# A nanobody against a DUF2147 domain-containing protein

The target is a DUF2147 domain-containing protein from Alphaproteobacteria.

Target sequence: MKPCSLPIAAASLLALCWPAAASAEPYYGLWRNPKDSVRVRTHPCGARLCGTVEWANDKAKADAREGGTENLVGTELFRDFRPGKNDIWRGKVFVPDMNKTFSGTLTVTDGGGTLRARGCLFAGVGCKSQYWTRIDEAAPR

Starting nanobody, numbered sequentially rather than by an antibody scheme: QLQLVESGGGLVQAGGSMRLSCAASRNIDTYIVGWHRQAPGKQRELVAKILFTVTNYADSVKGRFTISRDNTKNTVYLQMNSLKVEDTAVYYCAAKIGSFSDDYWGQGTQVTVSS

Backbone model:
Amino acid sequence: MKPCSLPIAAASLLALCWPAAASAEPYYGLWRNPKDSVRVRTHPCGARLCGTVEWANDKAKADAREGGTENLVGTELFRDFRPGKNDIWRGKVFVPDMNKTFSGTLTVTDGGGTLRARGCLFAGVGCKSQYWTRIDEAAPR
Amino acid sequence: QLQLVESGGGLVQAGGSMRLSCAASRNIDTYIVGWHRQAPGKQRELVAKILFTVTNYADSVKGRFTISRDNTKNTVYLQMNSLKVEDTAVYYCAAKIGSFSDDYWGQGTQVTVSS
């Protein structure tokens, strides 16, 4: 969030508005992929944002094993994301099916309900997006 | 529905080469596409996968098999060189739109490597 730097002339040399760091809070949560076969928790990892598989169905686990990932639950799919311009986070996406890590972006849209995960072969070329849906975790009482 | 049709299998001598084709009924440019095989009495196993230009090979075929794609023909190929009797299997083409999506499978094509 960028602070407003309004030109109120009371002390023009001393009136500083620091740009606020982009908030990671809208990016935290539990997300399901389109088939609800994998659920990923986004969380802090040092000063970065990461996403770790919290639950997966049997087919997703089998697909991951086939690609070389024995334990899909606990695997980081979203790795070391940093805030970028226009509230787009940049980092790496691990694709267990290919046993490969791609450059990627994360963007939260739809008022916080959708996480767009975009992976690219390189520098914006060969890109594919997947839209994850937030799972509501409001306290059940 | 996506349909996949394999072709190119048959009988080949050990040490020989063969190319399998997997023709898709529609555009698969962004799909994860791969080859699997199942020998008699064994579990189906991954042979090779391709997504864009990124590939993943089973250790048993690295250096001998090459997966490639021709997006103008909606076709994925498996070039098999230095074939061994152990490569004898039914080879299946499989595709999915993305990680952890449903798979589409072809009917399979028999490859028999004779000594």

All structures and binding effects described here are inferred by computation, not observed in experiments.

## CDR3 and CDR1

The first mutant, p.Phe100Lys in CDR3, is a far poorer predicted binder than the starting nanobody, our initial template. The binder's Phe100 nestles among target Val38, Ala60, Asp63, Leu72 and Pro96, while its backbone hydrogen-bonds to target Ser37. With lysine, the nanobody cannot be placed reliably. This largely nonpolar pocket probably suits a flat ring much better than a flexible chain whose charge would have to shed water.

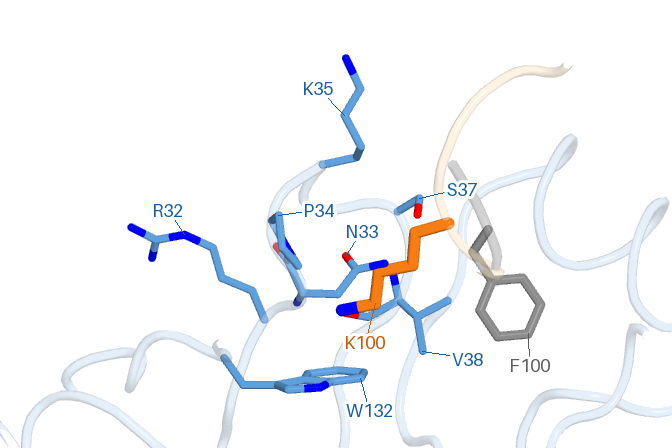
The p.Phe100Lys mutant laid onto the template's pose, with the old side chain gray, the new one orange, and target residues including Asn33, Ser37 and Val38 blue. Each close-up shows one of several predicted models, with close polar atoms joined by dashes; a bond that most other predictions lack is treated as absent in the text.

In CDR1, p.Thr30Tyr sends computed binding sharply down. Threonine only grazes target Lys128, and the tyrosine mutant has no dependable bound structure. There may be too little room for a ring here, although the contacts cannot establish that.

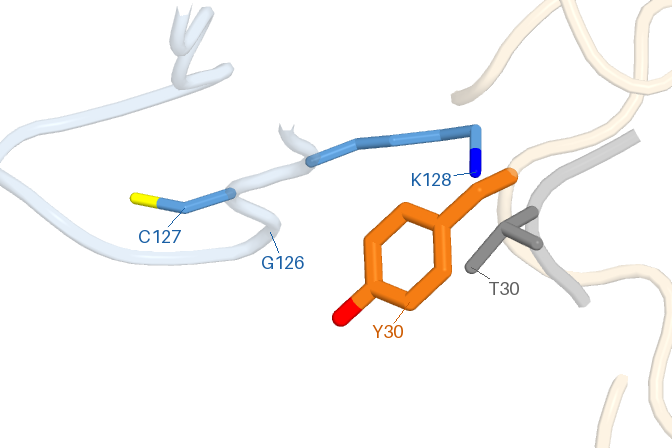
The p.Thr30Tyr swap beside target Gly126, Cys127 and Lys128.

The predicted effect of p.Ser99Lys, in CDR3, is strongly negative. Serine lies just within reach of target Asn33, Val95, Asp97 and Gln130, whereas lysine leaves the binding mode uncertain. A small residue with neighbors on several sides may be valuable simply because it fits, even when a nearby acid seems to invite a positive charge.

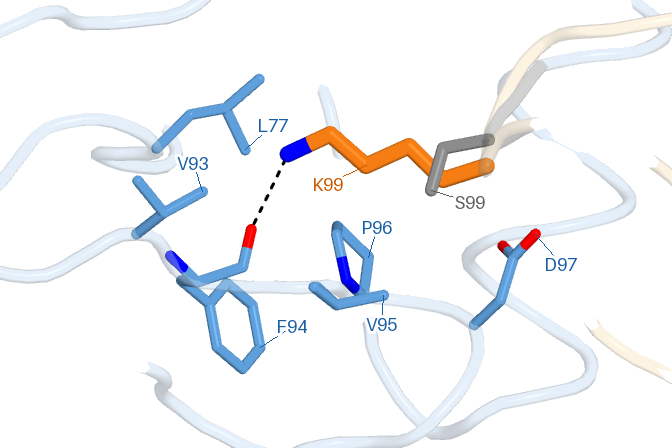
The p.Ser99Lys swap with target Leu77, Val95, Pro96 and Asp97.

## CDR2 and the CDR3 contact patch

With p.Asn56Lys in CDR2, the nanobody is predicted to bind more tightly. Asparagine merely brushes target Gly67, Asp97 and Met98. Lysine lies against Gly67 and Met98 and hydrogen-bonds to the Gly67 backbone, and the binder's Lys49 gains a salt bridge to target Asp97. The longer side chain plausibly closes a gap, offering its methylene groups to the methionine. This mutant becomes the template.

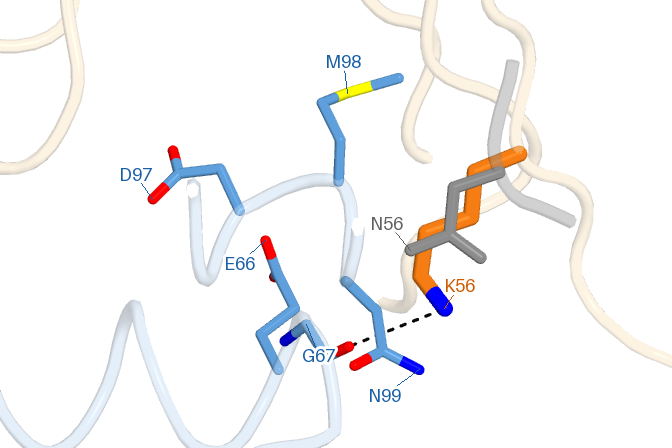
The p.Asn56Lys swap near target Glu66, Gly67, Asp97 and Met98.

The CDR3 swap p.Asp102Trp is expected to hurt a great deal. Aspartate rests against target Lys35 and forms a salt bridge with it, while tryptophan leaves that partner and only skims target Lys59 and Asp63. Farther away, binder His36 and Lys49 lose their bonds to target Glu66, although binder Ile32 and Phe52 gain some packing. Replacing an ion pair with a bulky ring appears to shift the wider interface.

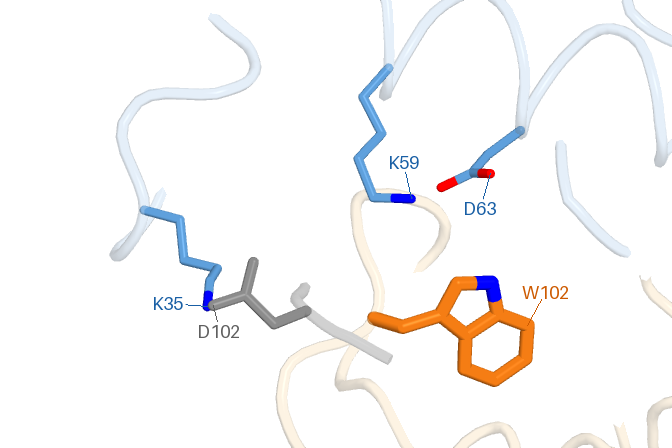
The p.Asp102Trp swap with target Lys35, Lys59 and Asp63.

Back in CDR2, p.Lys56Tyr gives a much poorer predicted binder. Tyrosine still touches target Gly67, but its hydrogen bond goes to the backbone of target Glu66, and the contact with target Met98 disappears. The bridge from binder Lys49 to target Asp97 is also lost. Reaching Met98 may be what matters at this position, though these modest changes do not fully explain so large a drop.

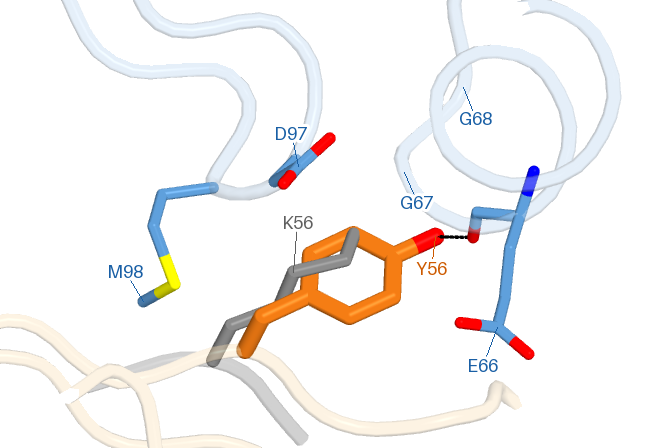
The p.Lys56Tyr swap beside target Glu66, Gly67 and Met98.

Computed binding goes down with p.Phe100Tyr in CDR3. The ring retains target Val38, Ala60 and Pro96, and the backbone bond to target Ser37 survives. Contact with target Leu72 is lost, however, along with the bridge between binder Lys49 and target Asp97. The pocket seems to accept an aromatic ring more readily than lysine, but the added hydroxyl probably costs something in fit or desolvation.

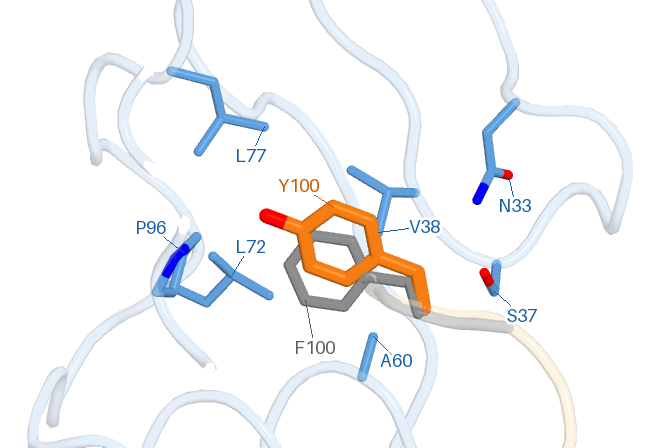
The p.Phe100Tyr swap among target Val38, Ala60, Leu72 and Pro96.

## Around target Met98 and Asp97

Combining p.Thr30Val/p.Ile32Ser/p.Val54Phe across CDR1 and CDR2 has a large negative predicted effect. In the template, Thr30 leans on target Lys128, Ile32 on target Asp97, and Val54 on target Met98, Lys100 and Phe102. The mutant yields no trustworthy complex. Valine removes a hydroxyl, serine gives up nonpolar surface, and phenylalanine may crowd a site that valine already fills. Any of these could be responsible.

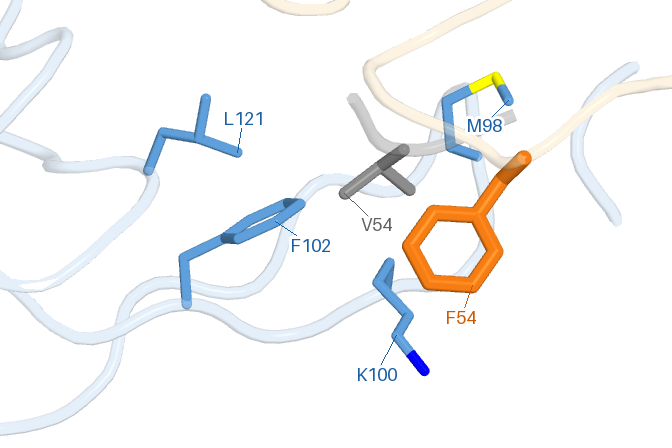
The p.Val54Phe swap with target Met98, Lys100, Phe102 and Leu121.

The pair p.Phe52Asn/p.Ile97Trp, in CDR2 and CDR3, leaves computed binding about where it was. Binder residue 52 trades contact with target Gly126 for target Leu121. Tryptophan keeps isoleucine's backbone bond to target Lys128 and spreads over target Lys128, Ser129 and Gln130. Elsewhere, binder Thr30 and Leu51 gain contacts, while binder Ser99 loses its backbone bond to Gln130. The swaps may each be neutral or may cancel, and neither is carried forward.

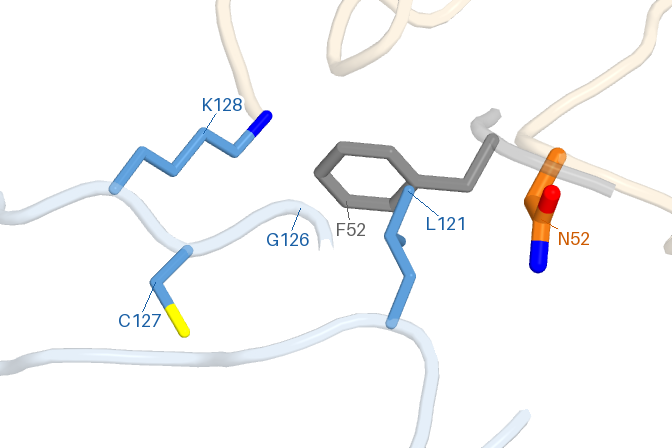
The p.Phe52Asn swap near target Leu121, Gly126 and Lys128.

In CDR2, p.Lys49Ile makes essentially no difference to predicted binding. Lysine forms salt bridges with target Glu66 and Asp97 and touches target Met98, and isoleucine preserves only the methionine contact. Those bridges may barely repay the cost of removing their charges from water, or the nonpolar replacement may compensate for them. The template keeps Lys49.

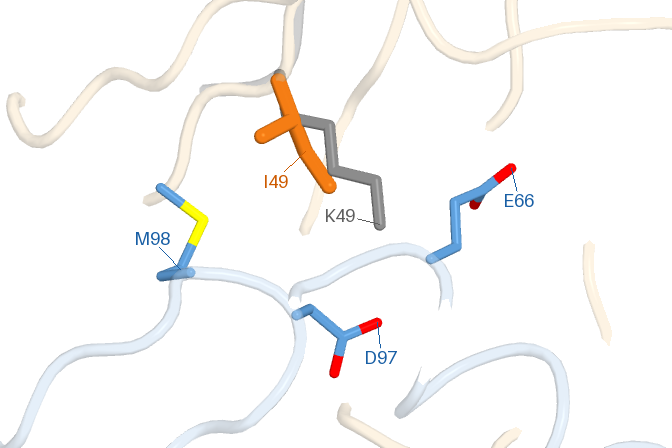
The p.Lys49Ile swap with target Glu66, Asp97 and Met98.

The CDR3 charge reversal p.Lys96Glu is predicted to bind more weakly. Although lysine sits close to target Lys59, it pairs with both Asp63 and Asp97 of the target. Glutamate puts a negative charge beside those same acids, and this exchange of attraction for repulsion is the likely cause.

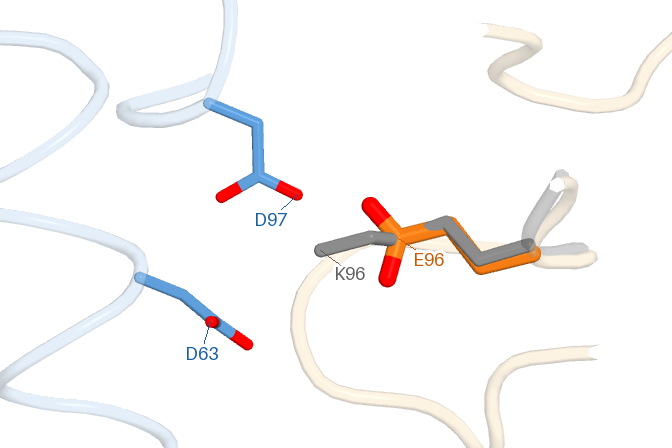
The p.Lys96Glu swap beside target Asp63 and Asp97.

Spanning CDR2 and CDR3, p.Phe52Leu/p.Lys56Leu/p.Gly98Thr is a better predicted binder. Leu52 maintains the contact that phenylalanine made with target Gly126. Leu56 gives up target Gly67 but stays against target Met98, consistent with the methionine being the useful partner there. Thr98 hydrogen-bonds to target Gln130, where glycine had only a faint contact with target Lys128.

Elsewhere, binder Thr30 gains a hydrogen bond to Lys128, and binder Phe100 adds contact with target Asp63 and a backbone bond to target Asp97. That aspartate loses its bridge to binder Lys49. The gain cannot be assigned to any one swap, and all three enter the template.

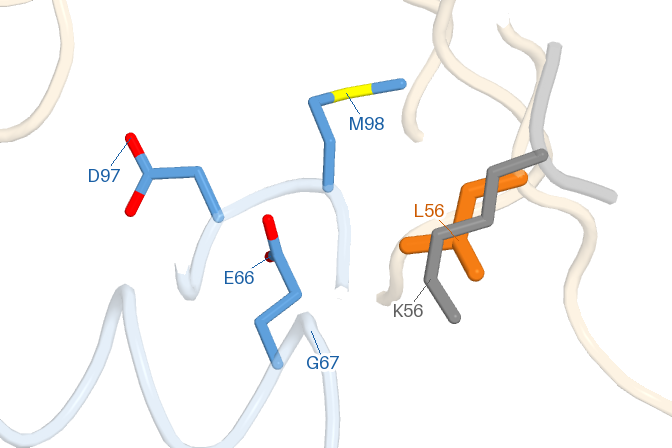
The p.Lys56Leu swap near target Glu66, Gly67, Asp97 and Met98.

Computed binding falls steeply for p.Lys49Arg/p.Thr53Tyr/p.Phe100Gln, again in CDR2 and CDR3. Arginine retains lysine's contacts with target Glu66, Asp97 and Met98 and adds a bond to the backbone of target Asp63. Tyr53 finds no stable partner, where threonine had just reached target Leu121. Gln100 abandons the phenylalanine's pocket and backbone bonds and rests on target Lys35, while binder Ile32, His36 and Leu51 also lose contacts. Given the single swaps at position 100, the empty pocket is the leading suspect, though this mutant does not isolate it.

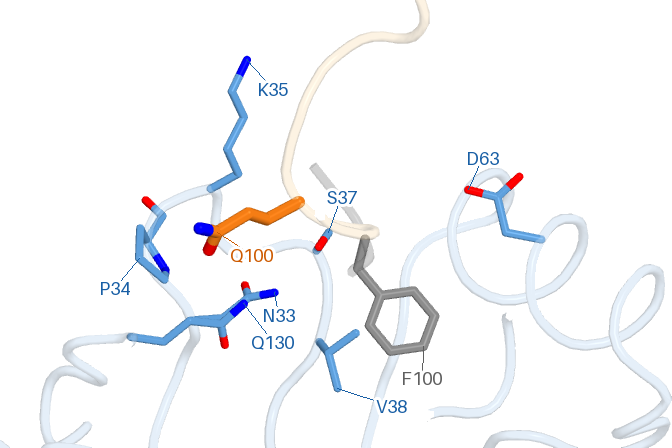
The p.Phe100Gln swap with target Lys35, Ser37, Val38 and Asp63.

## CDR3 between target Lys128 and Lys35

Together, the CDR3 swaps p.Ile97Asp/p.Thr98Gly are expected to help. Isoleucine offered target Lys128 a backbone hydrogen bond, whereas the binder's new Asp97 forms a salt bridge with it. Restoring glycine sacrifices threonine's bond to target Gln130, and binder Ile32 gains contact with target Met98. Charge pairing is an attractive explanation, but glycine's backbone freedom could contribute too. Both swaps pass into the template.

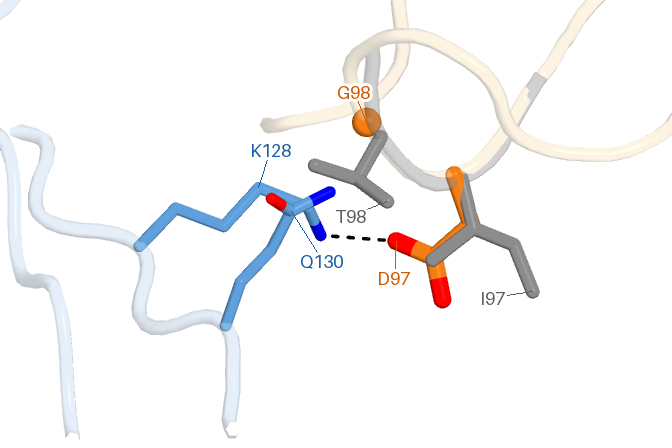
The p.Ile97Asp/p.Thr98Gly swaps beside target Lys128 and Gln130.

On this background, p.Gly98Glu is predicted to bind far more weakly. Glycine hardly engages target Lys128 and Gln130, while glutamate lies against Lys128 and makes a backbone bond to it. Yet that lysine loses its salt bridge to binder Asp97 and its hydrogen bond to binder Thr30, and binder Ile32 parts from target Asp97. A second acid may compete for the lysine or distort the loop, gaining contacts at its neighbors' expense.

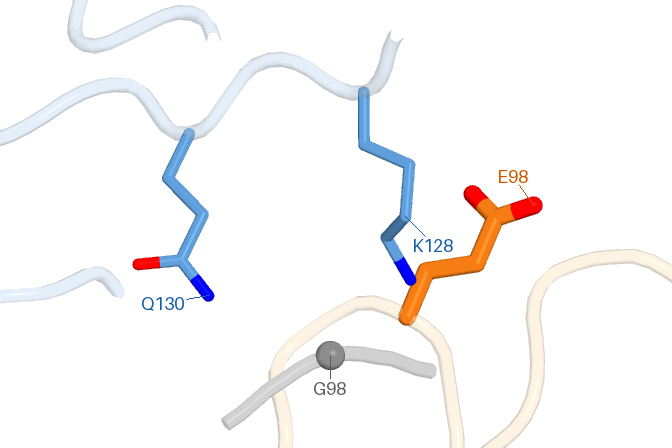
The p.Gly98Glu swap with target Lys128 and Gln130.

For p.Phe100Gln/p.Asp102Tyr, both in CDR3, the predicted effect is heavily negative. Neither new residue holds a lasting contact, so the pocket packing, the backbone bonds from position 100 and the salt bridge to target Lys35 all vanish. Binder Ile32, His36 and Ser99 lose contacts as well. Other swaps at each position were harmful alone, so both changes may contribute.

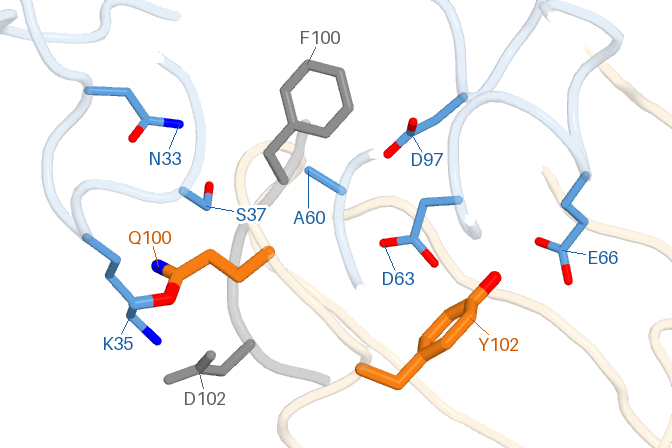
The p.Phe100Gln/p.Asp102Tyr swaps near target Lys35, Ser37, Ala60 and Asp63.

## The whole interface

The best design carries p.Phe52Leu/p.Asn56Leu/p.Ile97Asp relative to the start. It is a far better predicted binder than the starting nanobody, and its interface is modelled with confidence.

Final sequence: QLQLVESGGGLVQAGGSMRLSCAASRNIDTYIVGWHRQAPGKQRELVAKILLTVTLYADSVKGRFTISRDNTKNTVYLQMNSLKVEDTAVYYCAAKDGSFSDDYWGQGTQVTVSS

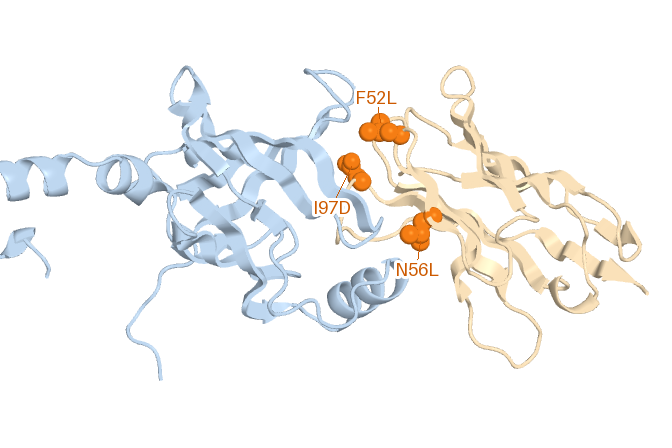
The final complex, with the target pale blue, the binder pale orange, and side chains that differ from the start as orange spheres.

The predictions favor a nonpolar anchor in CDR3 with matched charges around it. Phenylalanine is the best residue tried at binder position 100, in the pocket lined by target Val38, Ala60, Leu72 and Pro96. Nearby, binder Lys96 pairs with target Asp63 and Asp97, while binder Asp97, Asp102 and the untested Asp103 meet target Lys128, Lys35 and Lys59, respectively.

Around target Met98, the favored design presents aliphatic side chains from Ile32, Leu51, Val54 and Leu56, with Leu52 reaching target Leu121 and Gly126. Binder position 56 does best with a side chain that lies against the methionine, and position 49 accepts either lysine or isoleucine.

The predictions argue against polar or charged replacements for binder Phe100, an acid at 96, and aromatic rings at 30, 56 or 102. They also favor keeping binder positions 98 and 99 small: glycine and serine serve well there, whereas glutamate at 98 or lysine at 99 sharply lowers computed binding.